Side-chain replacements in a minibinder against a LexA domain-containing protein

The target is a LexA repressor DNA-binding domain-containing protein from Enterobacteriaceae, or possibly one domain of it.

Target sequence: MNSTSALTARQQEVLDMLADFQRRNGYPPTQKEVAQLMGAASPNAATDMLRKLEKKGAISLSKGVARGITINGIAKEDEAVSLLRAMVEGEAKSRDRAVAFLRARGAIA

Starting sequence of the 69-residue minibinder: MSEREREERRRYRREMMRRFTYIMIYLIRRELRRMRREGITGEGLRRLRNLLRLLSRLFRRFVKNLRAQ

The predicted pose of the binder on its target:
């Protein structure tokens, strides 16, 4: 069982980059894309950072999957973005979810 | 299709459009509040631009799918 321990400032910065990428695109970055986000000179730096984040429980890495980074224990999926995606897909409960979401925030009665 | 059915579909589309729009505005307002707290930075502007691009893509797909129903 992995638990989140205190992240270094750099580790937190990279985790934020992963979260921002996923929020913008709807999928996690590849390791090559992580290297680009970090400004790393080599892919090994990105791989080492991701292993450190996994060891501290902030993410999970799926082997053999290009986009196999999962951000653990953080409400990584923005609830509002997830709801918009559900509405786009026409999911049966998305209308009720949208109403509940807006009522909870005082936007509708 | 009957006139009643067409009216019901138009009402449904208007309601869903309103809700989608409110949620988009919520996301934009939240990002603007974050930028107000942090001050205007290059990173903040990039986050806002990327959010608007995502919302534009989702909105276009939403309208397309809504009209196909």
């Amino acid at each position: 069982m992995n638990s989140t321990s205190a992240l270094t400032a750099r580790q937190q910065e990279v985790l934020d980059m992963l979260a921002d990428f996923q929020r913008r695109n709807g999928y996690p970055p590849t390791q090559k894309e992580v290297a680009q986000l970090m400004g790393a000179a080599s892919p090994n730096a990105a791989t080492d950072m991701l292993r450190k984040l996994e060891k501290k429980g902030a993410i999970s890495l799926s082997k053999g999957v290009a986009r196999g980074i999962t951000i653990n224990g953080i409400a990584k999926e923005d609830e509002a973005v997830s709801l918009l995606r559900a509405m786009v897909e026409g999911e049966a409960k998305s209308r009720d979810r949208a109403v509940a979401f807006l009522r909870a925030r005082g936007a509708i009665a | 299709m009957s006139e009643r059915e067409r009216e019901e579909r138009r009402r449904y589309r208007r309601e869903m459009m309103r809700r989608f729009t409110y949620i988009m505005i919520y996301l934009i307002r939240r990002e603007l509040r974050r930028m107000r707290r942090e001050g205007i930075t290059g990173e903040g502007l990039r986050r806002l631009r990327n959010l608007l691009r995502l919302l534009s893509r989702l909105f276009r797909r939403f309208v397309k799918n809504l009209r196909a129903q």

Every structure and outcome described here is a computational prediction, and none is measured in the laboratory.

The first trial, R67→F in the binder's second helix, is predicted to leave binding about the same. Neither the arginine nor the phenylalanine keeps a steady contact with the target, so the aromatic ring presumably has no surface to cover. The starting design remains the baseline, the best design so far and the one on which the next replacement is made.

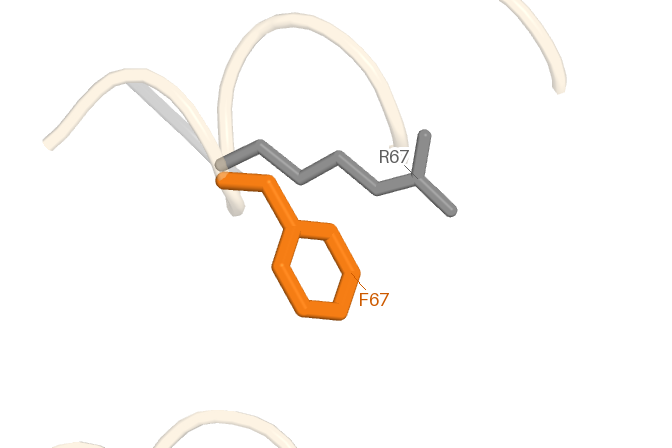
R67→F, with the old side chain in gray and the new in orange; target residues, blue in close-ups, are too distant to be drawn here. Each close-up shows one of several predicted models, with close polar atoms joined by dashes; the discussion ignores those that don't recur across predictions.

In the second trial, L27→K in the first helix is predicted to impair binding severely. The leucine rests against the target's A80 and V81, whereas the lysine variant cannot be placed on the target with confidence. A likely reason is the cost of drawing a charged group out of water and against nonpolar side chains. The baseline keeps its leucine.

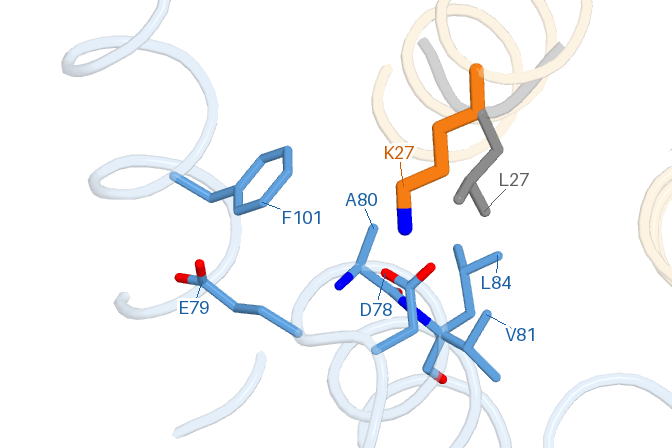
L27→K, laid onto the baseline's pose, with target residues including A80, V81 and L84.

M24→D, also in the first helix, is predicted to diminish binding sharply. The methionine only grazes the target's L84, yet with aspartate no reliable complex emerges. So light a contact hardly explains the loss by itself. The carboxylate may be poorly tolerated beside a leucine, or aspartate may destabilize the helix, and the replacement is discarded.

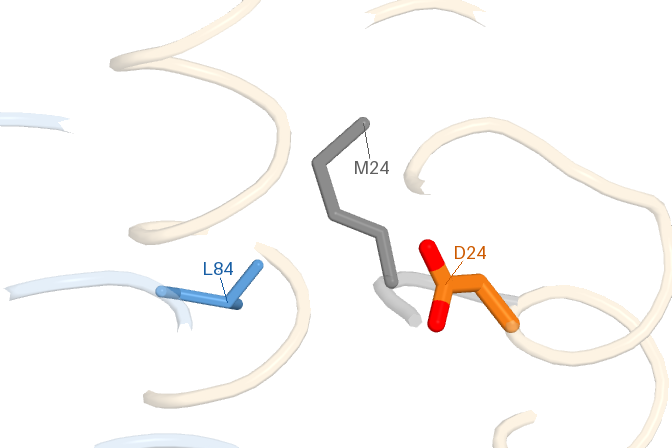
M24→D, laid onto the baseline's pose, beside the target's L84.

The fourth trial makes the replacement R19→V, which is predicted to improve binding. From the first helix, the arginine lies across the target's A98, V99 and L102; the valine meets A98 and M87. Nearby, the binder's M24 settles against the target's L84, while the binder's I23 loses touch with the target's L83 and F101. A compact, uncharged side chain plausibly suits this nonpolar patch better than a long, charged one. The V19 design becomes the baseline.

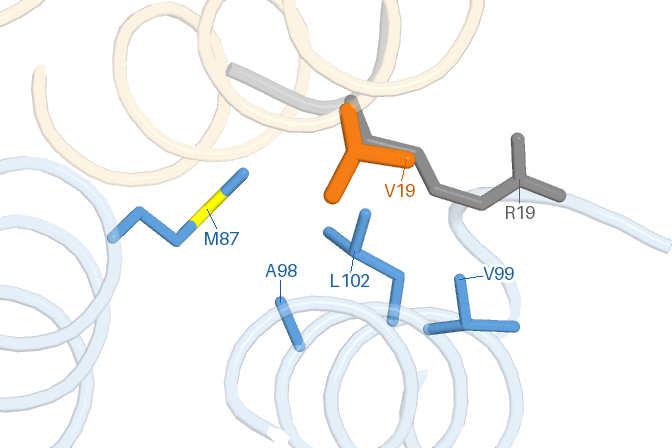
R19→V among the target's M87, A98, V99 and L102.

With L27→N, the prediction is that binding is impaired. Where leucine fits against the target's A80 and V81, asparagine only skims these residues and L84. Its polar amide is probably a poor substitute for hydrocarbon here, a reading consistent with the lysine result. The baseline is unchanged.

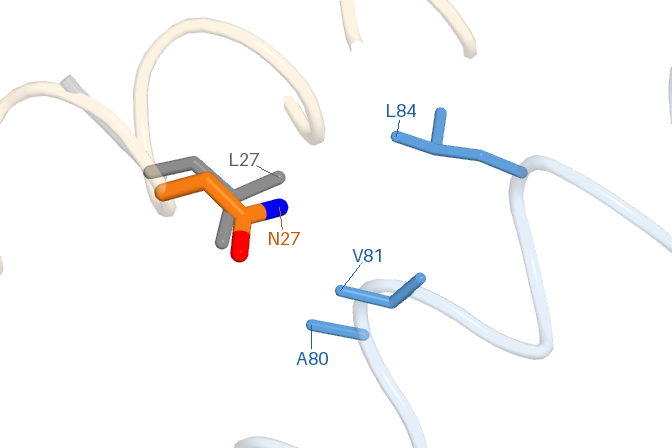
L27→N near the target's A80, V81 and L84, with the old binder laid onto the new pose.

The sixth trial, I23→L in the first helix, is predicted to boost binding. Both isomers contact the target's L84, A98 and L102, but leucine gives up A80 and reaches L83 and F101. Elsewhere, the target's L102 exchanges the binder's Y22 for Y26, the binder's Y12 leaves the target's R95, and the binder's R61 approaches the like-charged R85 of the target. Leucine may fit this hydrophobic surface more comfortably, although no single contact stands out as the cause. L23 joins V19 in the baseline.

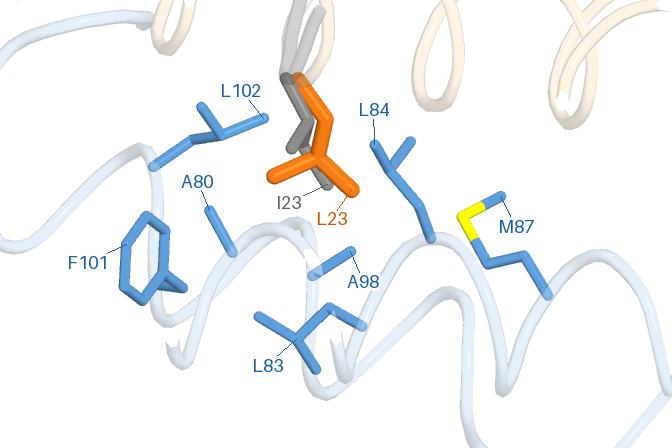
I23→L with the target's A80, L83, L84, M87, A98, F101 and L102.

R13→K makes no appreciable difference to predicted binding. This first-helix position has no lasting contact with the target in either form, and the positive charge is conserved, so the interface has little reason to respond. Arginine stays.

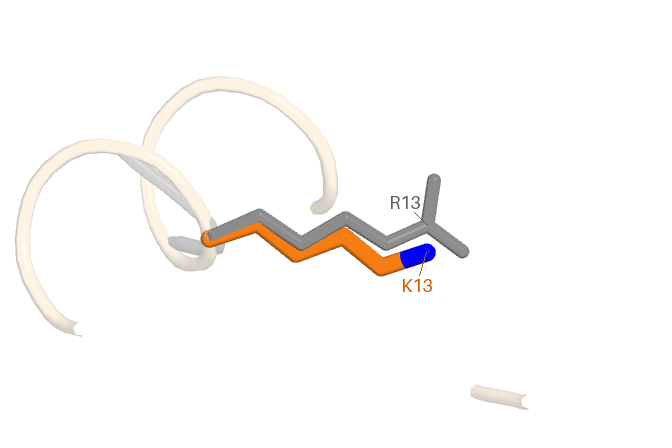
R13→K, with the old binder laid onto the new pose and no target residue near enough to draw.

In the eighth trial, Y22→A leaves predicted binding essentially level. The tyrosine, on the first helix, leans on I108 in a target loop, while alanine makes only glancing contact with I108 and L102. That the whole ring can go suggests it contributes little. The replacement is not carried forward.

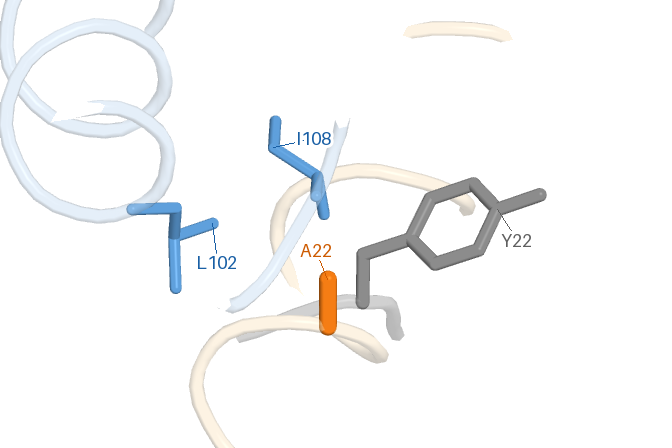
Y22→A beside the target's L102 and I108.

Predicted binding holds steady with R61→Q in the second helix. Glutamine preserves the contact with the target's V88 but loses both the salt bridge to E89 and the proximity of like charge to R85. The binder's L58 also parts from the target's V88. Removing an attraction and a repulsion together may roughly cancel, and the baseline retains R61.

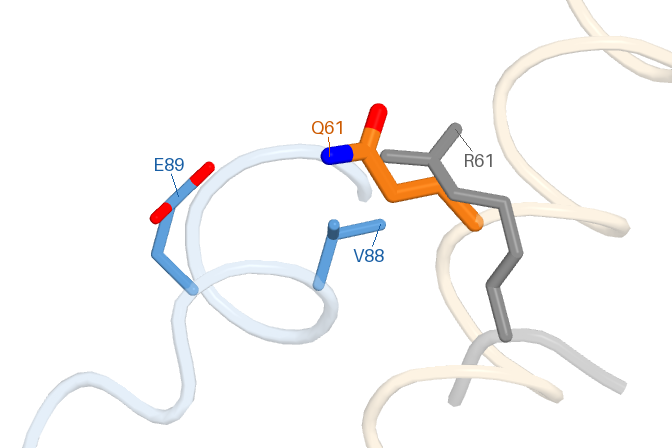
R61→Q with the target's V88 and E89.

The tenth trial, L27→I, is predicted neither to improve nor to impair binding. Isoleucine keeps the target's A80 and V81 and adds L84. Meanwhile, the binder's L23 shifts from the target's A98 to A80, and the binder's L54 loses the target's V81. Unlike lysine and asparagine, isoleucine preserves the nonpolar character of the site, which seems to matter more than branching. L27 remains.

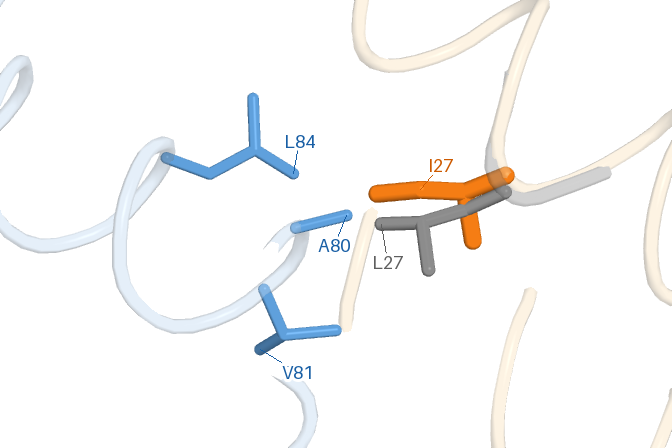
L27→I against the target's A80, V81 and L84, with the old binder laid onto the new pose.

Y22→I has little effect on modelled binding. Isoleucine touches the target's L102 as well as the I108 that tyrosine reaches, and the binder's L23 again trades the target's A98 for A80. Added hydrophobic contact at position 22 appears to gain as little as its removal costs, so the baseline stands.

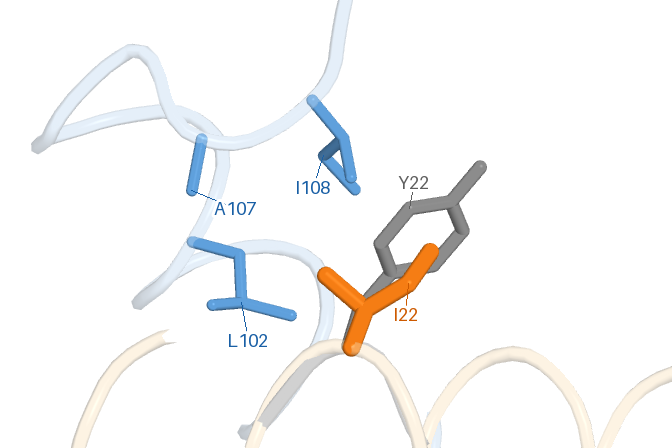
Y22→I with the target's L102, A107 and I108.

In the twelfth trial, L23→V, binding is predicted to stay about the same. The smaller valine holds the target's L84 and L102 and picks up A80, but no longer reaches L83, A98 or F101. Contact with L83 and F101 is therefore unlikely to account alone for leucine's earlier advantage. The contacts do not explain why valine matches leucine when isoleucine falls short. Leucine is retained.

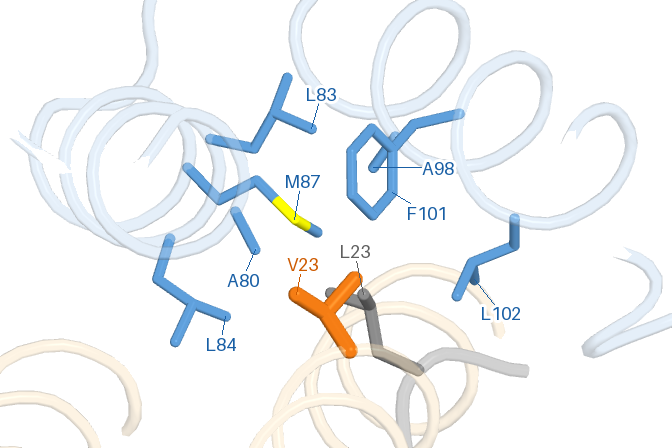
L23→V amid the target's A80, L83, L84, M87, A98, F101 and L102.

The replacement F20→N in the first helix is predicted to impair binding greatly. Phenylalanine covers L84, M87 and V88, which lie together on one face of a target helix; the asparagine variant has no dependable position on the target. A small amide probably cannot replace the broad nonpolar surface of the ring, which suggests that F20 is an anchor. It stays in the baseline.

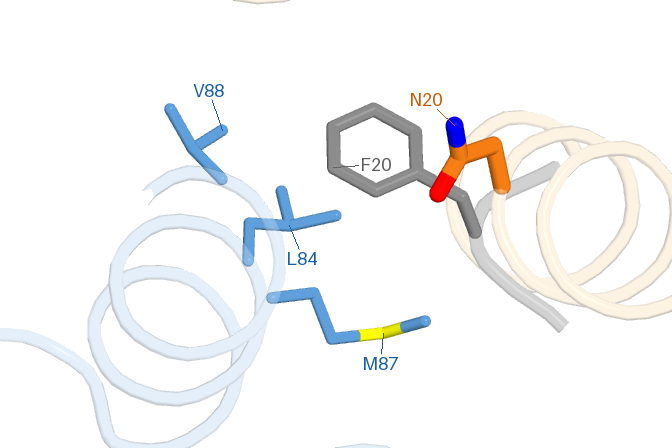
F20→N, laid onto the baseline's pose, with the target's L84, M87 and V88.

Y22→L gives predicted binding on a par with the baseline. Leucine sits against the target's I108, as tyrosine does, and is not adopted. With alanine, isoleucine and leucine all equivalent to tyrosine, position 22 looks permissive, at least among uncharged side chains.

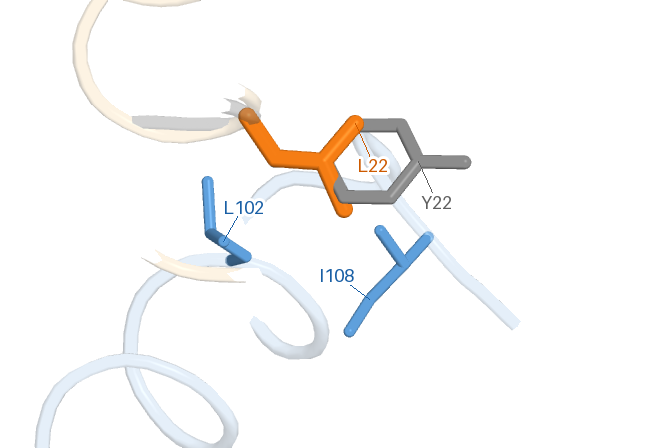
Y22→L next to the target's L102 and I108.

The fifteenth trial, R30→K in the first helix, is neutral for predicted binding. Either side chain forms a salt bridge with D78 in a target loop, so the two cations appear interchangeable. The binder's Y22, L23 and L27 gain contacts with the target's L102, A80 and D78, respectively, without evident benefit. The baseline keeps R30.

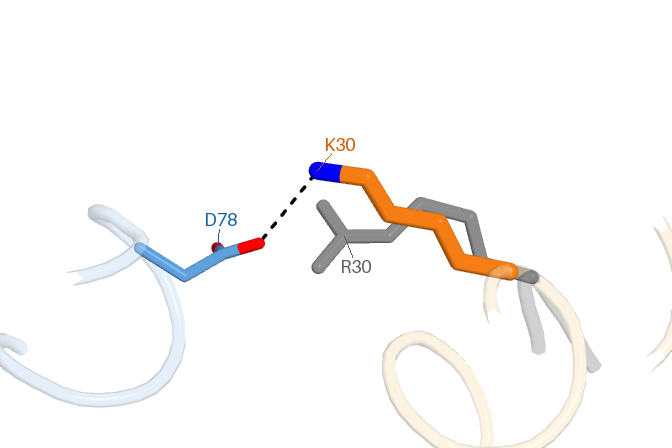
R30→K with the target's D78.

For N65→M in the second helix, the computed binding is much as before. Asparagine makes a hydrogen bond to the backbone of the target's V88, whereas methionine merely brushes M87 and V88; the binder's Y22 also gains the target's L102. The hydrogen bond may be worth little because water can satisfy the same groups. Methionine is not taken up.

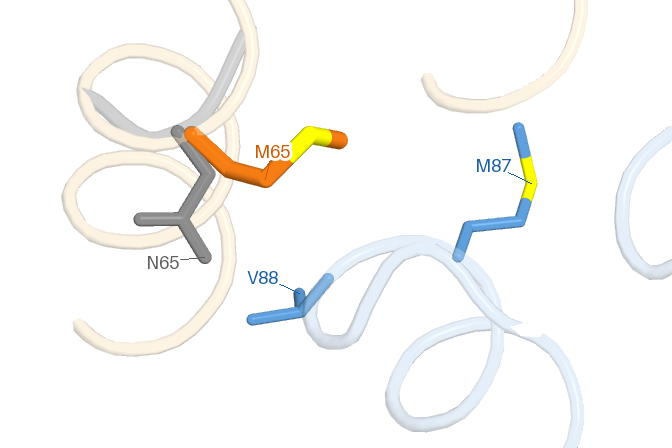
N65→M near the target's M87 and V88, with the old binder laid onto the new pose.

M16→D in the first helix is predicted to leave binding largely unaltered. Methionine lies along the target's M87 and R95. Aspartate gives up that packing but forms a salt bridge with R95, which also regains contact with the binder's Y12. The new pairing plausibly offsets the loss, in contrast to position 24, where aspartate would face a leucine. The baseline still carries M16.

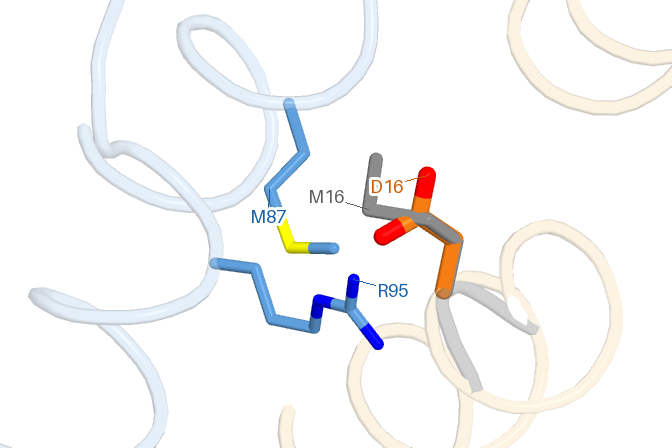
M16→D with the target's M87 and R95.

In the eighteenth trial, L27→M is predicted neither to boost nor to diminish binding. Methionine contacts the target's A80 and V81 just as leucine does, and leucine is kept. Leucine, isoleucine and methionine all serve here while asparagine and lysine do not, which points to a need for hydrophobicity more than for one shape.

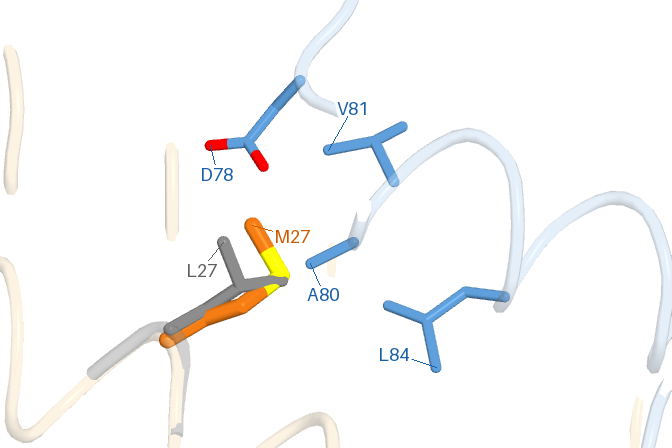
L27→M with the target's D78, A80, V81 and L84, the old binder laid onto the new pose.

R4→E, near the start of the first helix, brings no clear change in predicted binding. Neither residue engages the target consistently, which probably explains why even a charge reversal is tolerated. The baseline is left as it is.

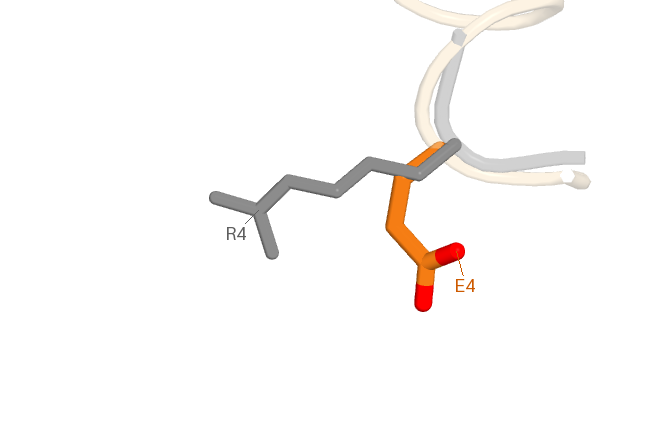
R4→E, with the old binder laid onto the new pose and no target residue close enough to show.

The best design overall carries R19→V + I23→L. Together these replacements are predicted to improve binding greatly over the starting design, and the interface is modelled with confidence.

Final sequence: MSEREREERRRYRREMMRVFTYLMIYLIRRELRRMRREGITGEGLRRLRNLLRLLSRLFRRFVKNLRAQ

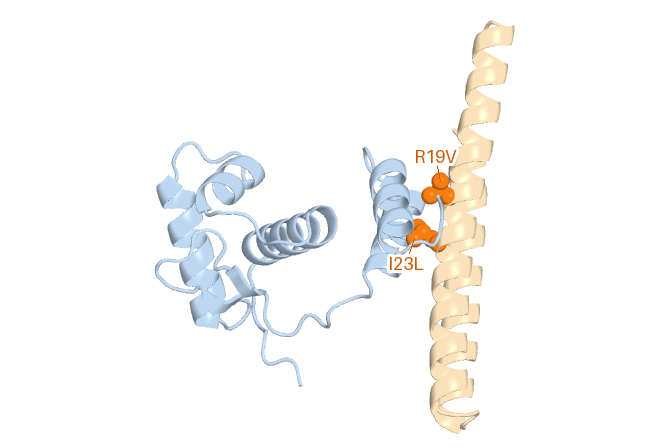
The final complex, with the target in pale blue, the binder in pale orange and the binder's V19 and L23 side chains as orange spheres.

The predictions favor a binder that lays nonpolar side chains over the target's helical surface from A80 to V88 and from A98 to L102. On the binder's first helix, this means phenylalanine at 20 against the target's L84, M87 and V88, and leucine, isoleucine or methionine at 27 against the target's A80 and V81. It also means valine rather than arginine at 19, leucine or valine rather than isoleucine at 23, and methionine rather than aspartate at 24. The binder's Y26, L54, L58 and F62 extend the modelled contact surface, although their individual contributions are untested.

Charge appears acceptable where the target offers a partner, as with arginine or lysine at 30 opposite the target's D78, or aspartate at 16 opposite its R95. Binder positions 22, 61 and 65 tolerate the replacements tried, and those at 4, 13 and 67, away from steady contact, gain nothing. What the predictions disfavor is a charged or strongly polar side chain at 20, 24 or 27, where the binder faces the target's hydrophobic patch.